# Tuning an antibody against an Ada metal-binding domain

The target, a bacterial Ada DNA repair metal-binding domain-containing protein: MIYHHSNLNEKEVRTLIRKGEIILAGHKRLKIYGTLKCTSGKRMKKENRVFFNSENEAQKLGFRPCGHCMRVAYKEWKDGFVHQSNKP

The starting binder, an antibody Fv: VH: EVKLLESGPGLVAPSESLSITCTISGFSLTDYEVSWIRQPPGKGLEWLGVILGDGDTFFNSLFKSRLSITRDNSKSQVFLEMDSLQTDDTAMYYCAKGEDFGPIEYWGQGTSVTVSS VL: EIVMTQSPKFMSTSIGDRVNITCKATQNVEEPVTWYQQKPGQSPQALIFLADDRFTGVPARFTGSGSGTDFTLTINNVKSEDLADYFCLQEYDDPDTFGSGTKLEIK

Predicted complex (target, then binder):
């Protein structure tokens, strides 16, 4: 389930985090996702911010990992892009 | 092939404005970020700001009141403007490309700007 | 702003040596630290991103390590072409800040 930050107040966001219903943030125009604590998220306006409950959900929607806070995922994304082929 | 080329005035009088053009090729400005960095003679590098693929800009707070970053996507150009130059703004000025929310990777050759009477 | 302090400022070494260059941050910057090489008269060239990943085409003798506040660029088997200034960059928090720089000379 995807949530748009523009449709939520601060209290609603905190509640969804506490319940574990959102664990990642994304930039809907740039199609980049990262951790909720990522300080690079300061370069993301509220109208562009969305939230995800899983990394798999973000990837299915075409978001790629942030190159600042998602080190392992970003590295795999870059390697997968370069090695995107029929390799068994 | 990724290329960035800075073009600036070379010499600027104190209190005047600086305008530098970064012309890019090999990528689309809507898919990547472009940062501006400067290097004063014999000193370290200073990050000035960035324009993201969506056109949003973010600046180093030390320079924010004097800086503007804009672009023309159809001409593949990014523009840096800086007001109220002083002699300590003398530096080599670079534009650089990276993934949006990713590492700065490719640098232009730089353009030298001297601020002198 | 986050200050990145490099050491040493200057190092003279011999071909074949192993060199360590460090950056220390004034606060935890986690992992978005990039290393650059700047040869005399040239613009910076990217070596390592996210503390320990080499950019494409960077020789394996360049390695990065660290997280948090202490980061190291290691140059194994130094070659004459490694004569350059070396800088780190943190991209953890605005503004992005570069290290003070290390000048490497080859004897």
């Amino acid at each position: 389930m995807i949530y748009h930050h523009s449709n939520l107040n601060e209290k609603e966001v905190r509640t969804l985090i506490r319940k574990g219903e959102i664990i990642l943030a994304g930039h809907k125009r740039l199609k980049i996702y990262g951790t909720l604590k990522c300080t690079s998220g300061k370069r993301m306006k509220k109208e562009n911010r969305v939230f995800f409950n899983s990394e798999n959900e973000a990837q299915k929607l075409g978001f790629r990992p942030c190159g600042h806070c998602m080190r392992v995922a970003y590295k795999e994304w870059k390697d997968g892009f370069v090695h995107q082929s029929n390799k068994p | 092939e990724v290329k960035l080329l800075e073009s600036g005035p070379g010499l600027v009088a104190p209190s005047e404005s600086l305008s530098i053009t970064c012309t890019i090729s090999g990528f689309s400005l809507t898919d990547y970020e472009v940062s501006w960095i400067r290097q004063p003679p014999g000193k370290g590098l200073e990050w000035l700001g960035v324009i993201l693929g969506d056109g949003d800009t973010f600046f180093n707070s030390l320079f924010k009141s004097r800086l503007s970053i804009t672009r023309d996507n159809s001409k593949s150009q990014v523009f840096l403007e800086m007001d109220s130059l002083q002699t300590d703004d003398t530096a080599m000025y670079y534009c650089a490309k990276g993934e949006d929310f990713g590492p700065i990777e490719y640098w232009g050759q730089g353009t030298s700007v001297t601020v002198s009477s | 702003e986050i200050v990145m302090t490099q050491s040493p400022k200057f190092m003279s070494t011999s071909i074949g040596d192993r060199v360590n260059i460090t950056c220390k941050a004034t606060q935890n910057v986690e992992e978005p630290v990039t290393w650059y090489q700047q040869k005399p008269g040239q613009s910076p060239q990217a070596l390592i991103f996210l503390a320990d990943d080499r950019f494409t085409g960077v020789p394996a003798r360049f390695t990065g390590s660290g997280s948090g506040t202490d980061f190291t660029l290691t140059i194994n088997n130094v070659k004459s072409e490694d004569l350059a200034d070396y800088f780190c960059l943190q991209e953890y928090d605005d503004p992005d800040t570069f290290g003070s720089g290390t000048k490497l000379e080859i004897k």

The site is rich in positive charge, with Arg43 and Arg71 in helices and Lys45 and Arg64 in loops. Leu30, Ile32, Tyr74 and the Gly67–His68 loop offer surfaces for close packing. Binder residues are labelled heavy or light and numbered sequentially along each chain; all others belong to the target. Every structure and outcome here is a computed estimate, not a measurement.

## Round 1: heavy D54P and heavy D100F

Does this pair reduce predicted affinity?

Result: Yes, sharply. Heavy Asp54 hydrogen-bonds to His27 and Arg29, and heavy Asp100 to Arg64. The variant cannot be placed reliably, so what becomes of these bonds is unknown.

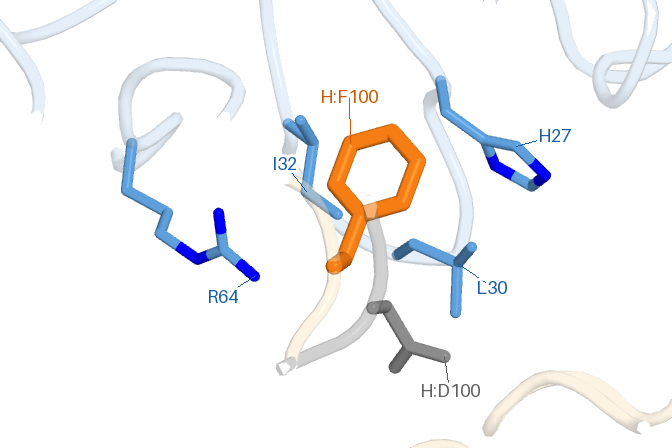
Heavy D100F, overlaid on the earlier pose near Leu30 and Arg64, with the old side chain gray, the new orange and target residues blue. Only one of the repeated predictions is pictured each time, with dashes for its possible hydrogen bonds; the text goes by what most predictions agree on, which may be fewer bonds.

## Round 2: heavy P103L and light D94T

How does predicted affinity change?

Result: It falls steeply. Heavy Pro103 rests against Tyr74, and light Asp94 forms a salt bridge with Arg43. No dependable pose emerges, though losing proline's rigidity or aspartate's charge could each contribute.

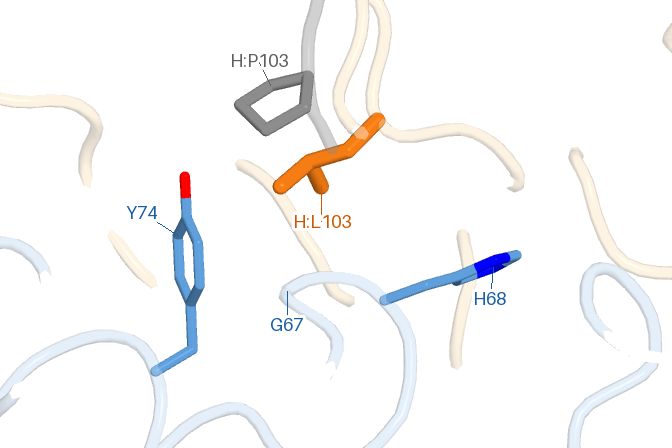
Heavy P103L with Gly67, His68 and Tyr74.

## Round 3: light P32A and light D96L

Is this variant predicted to bind more tightly than the running best?

Result: No, predicted binding is weaker. Light Ala32 keeps proline's contact with His68. Light Leu96, however, only grazes Arg43, where aspartate made a salt bridge, and heavy Trp47 loses that arginine too. The missing charge is the likelier cause.

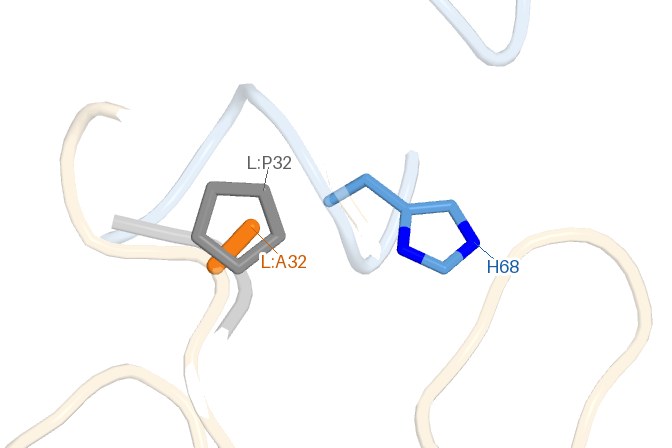
Light P32A beside His68.

## Round 4: heavy F101Y and heavy G102L

What is the expected binding outcome?

Result: Probably much diminished binding. Heavy Phe101 nestles among Ile32, Arg43 and Met44, while its backbone and that of heavy Gly102 bond to Gly67 and His68. Extra bulk may crowd this close fit, but the variant's pose is too uncertain to tell.

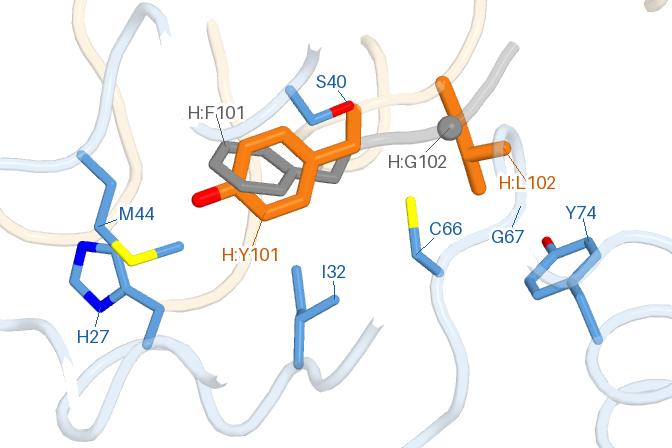
Heavy F101Y and G102L with Ile32, Met44, Gly67 and Tyr74.

## Round 5: heavy F101K and light D96M

Should you expect binding to stay intact or change?

Result: Expect a large change for the worse. No trustworthy pose results. Lysine replaces a well-packed ring with positive charge near Arg43, and methionine cannot make aspartate's salt bridge to that residue. Either could be costly.

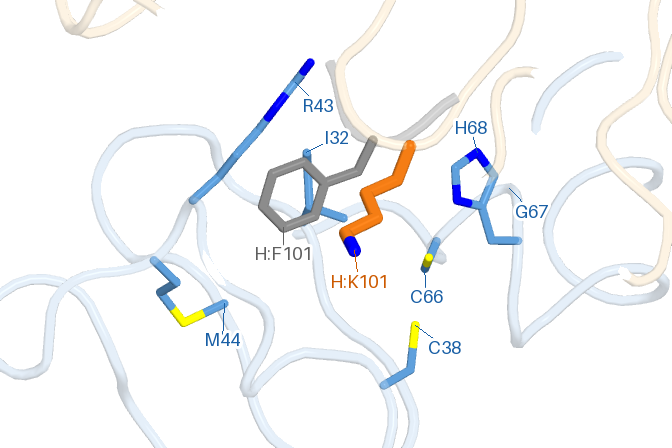
Heavy F101K with Ile32, Arg43 and Met44.

## Round 6: heavy F58Q and heavy E99Y

Do these mutations weaken predicted binding?

Result: Yes, greatly. Heavy Phe58 lies against Arg43, and heavy Glu99 pairs with Arg64 and Lys78. The variant has no settled placement, but it gives up a ring and a charge that both suit basic partners.

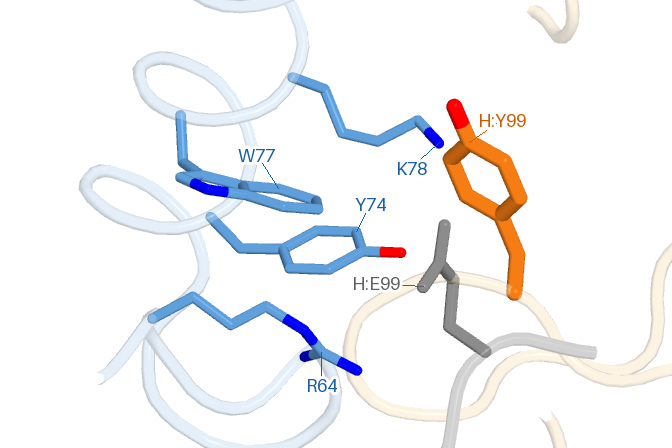
Heavy E99Y, overlaid on the earlier pose near Arg64, Trp77 and Lys78.

## Round 7: heavy D100P and heavy P103R

Does this pair lower predicted affinity?

Result: Yes, by a lot. Heavy Pro100 touches Leu30 and Ile32 but lacks the backbone bond to Arg64. Heavy Arg103 leaves Tyr74 for His68 and the Cys38 backbone. The binder shifts, losing contacts with His27 and Lys45, and new ones, including a heavy Glu33–Arg43 salt bridge, apparently cannot compensate.

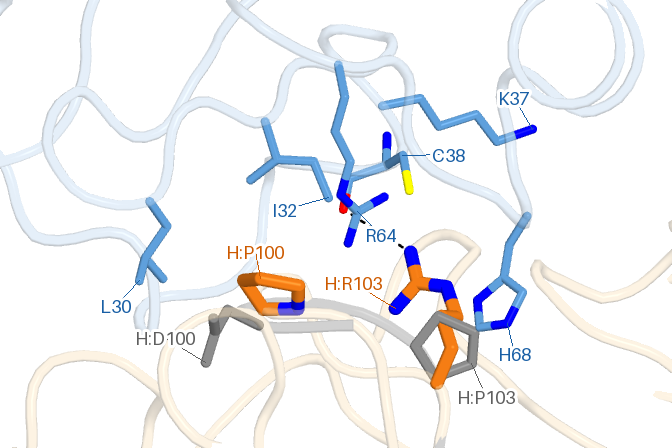
Heavy D100P and P103R with Leu30, Cys38, Arg64 and His68, the old binder overlaid on the new pose.

## Round 8: heavy G102L and light D52Q

What happens to predicted affinity?

Result: It drops sharply. Light Asp52 pairs with Arg71 in the running best, but this variant yields no reliable pose. Heavy G102L recurs from round 4, raising the suspicion that leucine does not fit beside His68.

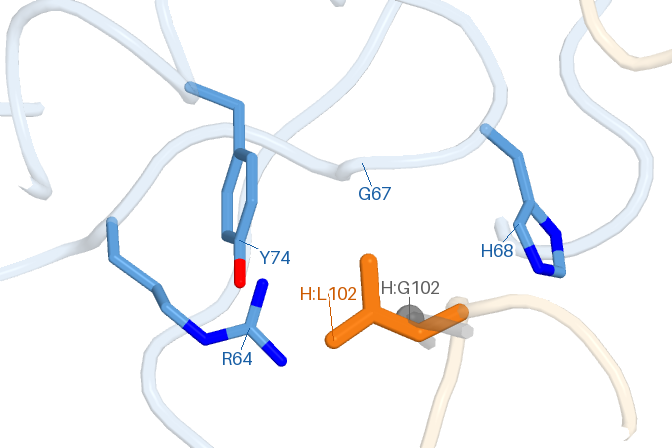
Heavy G102L with Arg64, Gly67, His68 and Tyr74.

## Round 9: heavy L52E and light E31D

Is binding predicted to be tighter than the running best's?

Result: No, it is essentially unchanged. Heavy Glu52 makes a salt bridge to Arg43, which leucine hardly reached, and light Asp31 stays against Arg71. Lost packing at Arg43, Met44 and Lys45 may offset the gain. Neither mutation is kept.

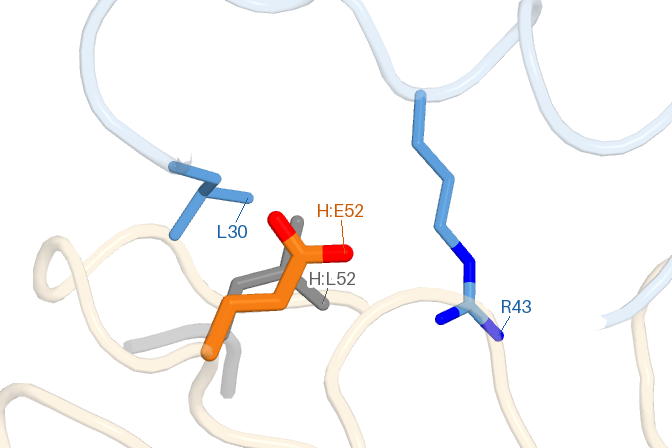
Heavy L52E with Leu30 and Arg43.

## Round 10: heavy D100N and light Y92H

What binding outcome would you expect?

Result: Probably improved binding. Heavy Asn100 retains the Leu30 contact and the backbone bond to Arg64. Light His92 keeps the backbone bond to Thr39 but sheds tyrosine's packing there. These contacts do not explain the gain. Both mutations enter the running best.

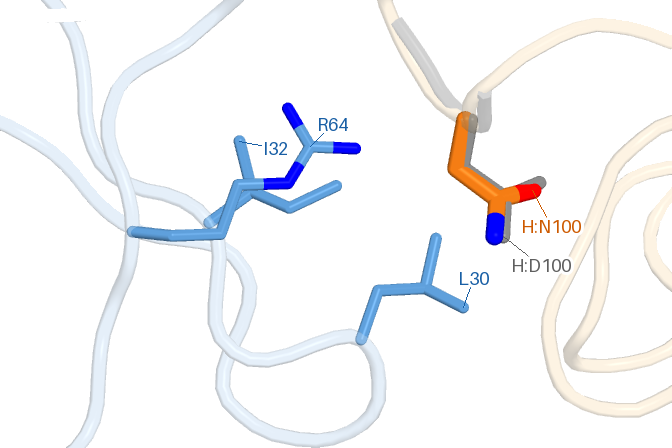
Heavy D100N with Leu30, Ile32 and Arg64.

## Round 11: heavy F58A and heavy G102Q

Should you expect this pair to preserve binding or alter it?

Result: Expect it to worsen greatly. Alanine removes the ring beside Arg43, and glutamine adds a side chain where glycine bonds to His68. With no credible pose, lost packing and crowding both remain possible causes.

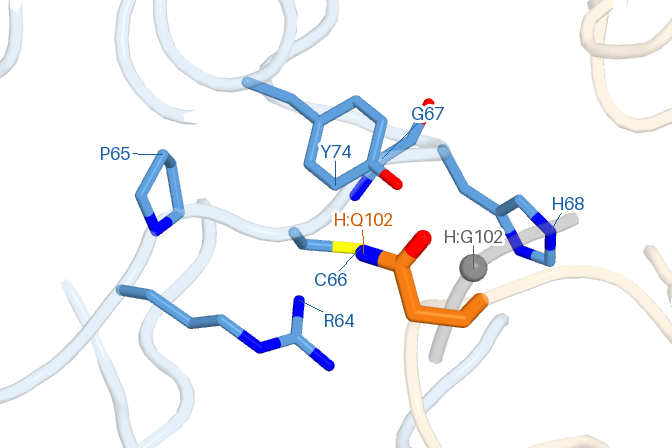
Heavy G102Q with Arg64, Gly67, His68 and Tyr74.

## Round 12: heavy D56T and light D53E

Is predicted binding weakened?

Result: Yes. Light Glu53 gains a salt bridge to Lys75, but heavy Thr56 forfeits aspartate's bridge to Lys45 and scarcely reaches it. The Lys45 pairing seems the more valuable.

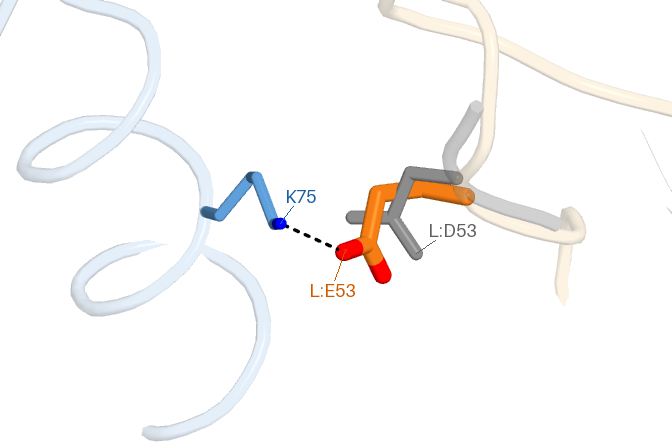
Light D53E beside Lys75.

## Round 13: light D93L and light D94I

Do these mutations reduce predicted affinity?

Result: Yes, they do. Light Leu93 loses the salt bridge to Lys42. Light Ile94 touches Arg43 without balancing its charge, and heavy Trp47 loses contact with that arginine. Hydrocarbon side chains appear poor substitutes for these acids.

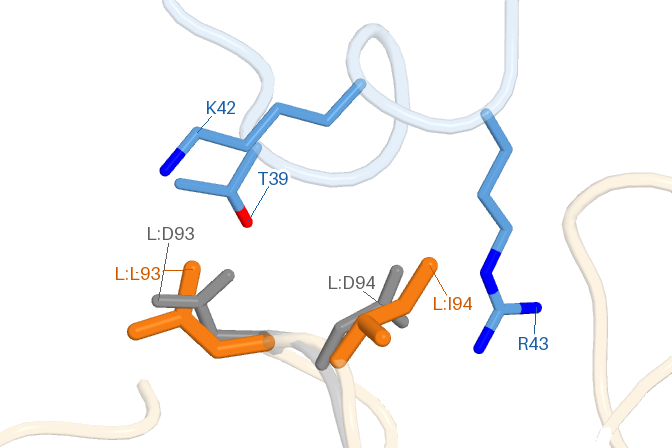
Light D93L and D94I with Thr39, Lys42 and Arg43.

## Round 14: heavy L52P and light L50M

Which way does predicted affinity move?

Result: It falls a long way. Heavy Pro52 nearly loses leucine's contact with Leu30. Light Met50 keeps Arg71 but trades Tyr74 for His68 and Cys69. Proline may also distort its loop, though the two effects cannot be separated.

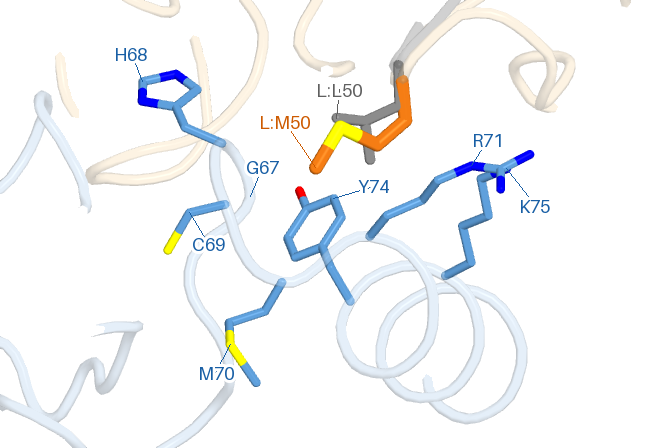
Light L50M with His68, Cys69, Arg71 and Tyr74.

## Round 15: heavy L52W and heavy F58Y

Is this variant predicted to bind more tightly than the running best?

Result: Yes, it is. Heavy Trp52 spans Leu30 and Arg43, where leucine engaged only Leu30, and heavy Tyr58 keeps a ring against Arg43. Heavy Phe101 exchanges Arg43 and Met44 for Leu30 and Ser40, and light Asp93 loses its Lys42 bridge. Aromatic faces suit arginine's flat, charged tip, which may explain the gain. Both mutations are carried forward.

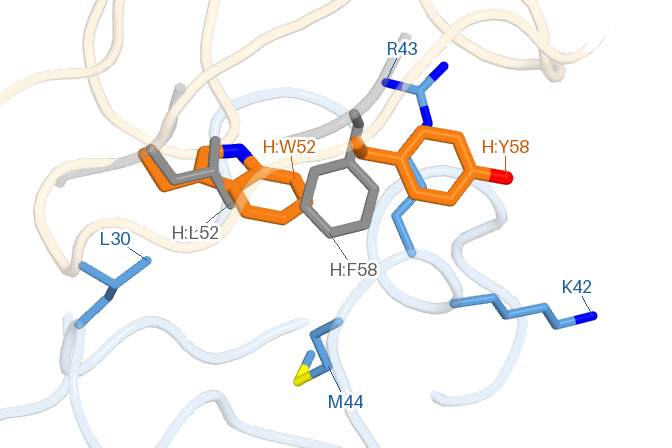
Heavy L52W and F58Y with Leu30, Arg43 and Met44.

## Round 16: light L50F and light D52Q

What is the expected effect on binding?

Result: Probably improved binding. Light Phe50 keeps leucine's Arg71 and Tyr74 contacts and, though leaving Lys75, extends along Gly67 through Met70. Light Gln52 still touches Arg71 but gives up salt bridges to it and Lys75. Light Asp53 now pairs with Arg71, and heavy Glu105 with Lys78. Broader packing plausibly drives the gain, and light D52Q's presence here points further toward heavy G102L as round 8's problem. Both mutations are kept.

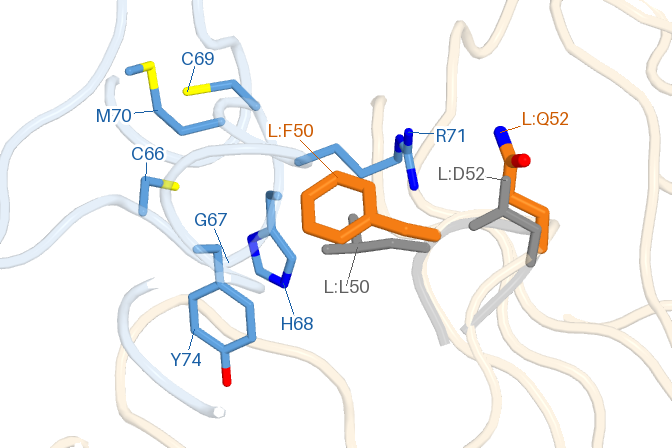
Light L50F and D52Q with Gly67, His68, Met70, Arg71 and Tyr74.

## The best design overall

Round 16's design carries heavy L52W, F58Y and D100N with light L50F, D52Q and Y92H. It is predicted to bind far better than the start, with a confidently modelled interface.

Its sequence: VH: EVKLLESGPGLVAPSESLSITCTISGFSLTDYEVSWIRQPPGKGLEWLGVIWGDGDTYFNSLFKSRLSITRDNSKSQVFLEMDSLQTDDTAMYYCAKGENFGPIEYWGQGTSVTVSS VL: EIVMTQSPKFMSTSIGDRVNITCKATQNVEEPVTWYQQKPGQSPQALIFFAQDRFTGVPARFTGSGSGTDFTLTINNVKSEDLADYFCLQEHDDPDTFGSGTKLEIK

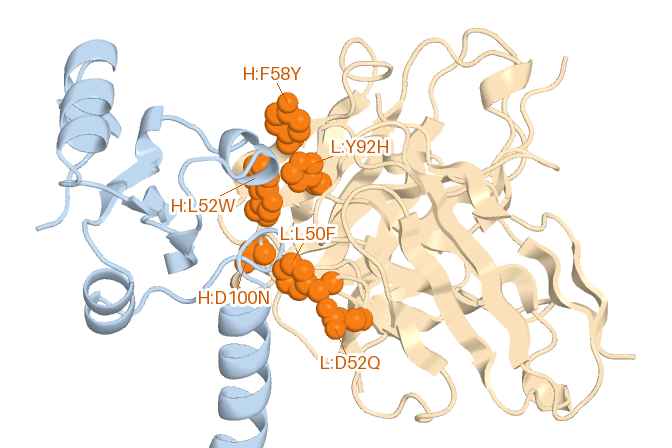
The final complex, with the target pale blue, the binder pale orange and side chains that differ from the start as orange spheres.

## What this target wants

Because mutations come in pairs, each preference is an inference. The predictions favor a central heavy-chain loop with Phe101 against Leu30 and Ile32, Gly102 close to His68, and Pro103 against Tyr74. Around it they favor aromatic rings: heavy Trp52 and Tyr58 at Arg43, and light Phe50 along Gly67 through Arg71. Heavy Asn100 and light His92, favored together, preserve backbone bonds to Arg64 and Thr39.

They also favor keeping particular acids: light Asp94 and Asp96 for Arg43, heavy Asp56 for Lys45, and heavy Glu99 for Arg64. An added salt bridge does not guarantee a predicted gain, and those from light positions 52 and 93 appear dispensable.

The predictions argue against neutralizing the favored acids, removing the ring at heavy 58, enlarging heavy Gly102, putting positive charge at heavy 101 or 103, and introducing proline at heavy 52, 54 or 100.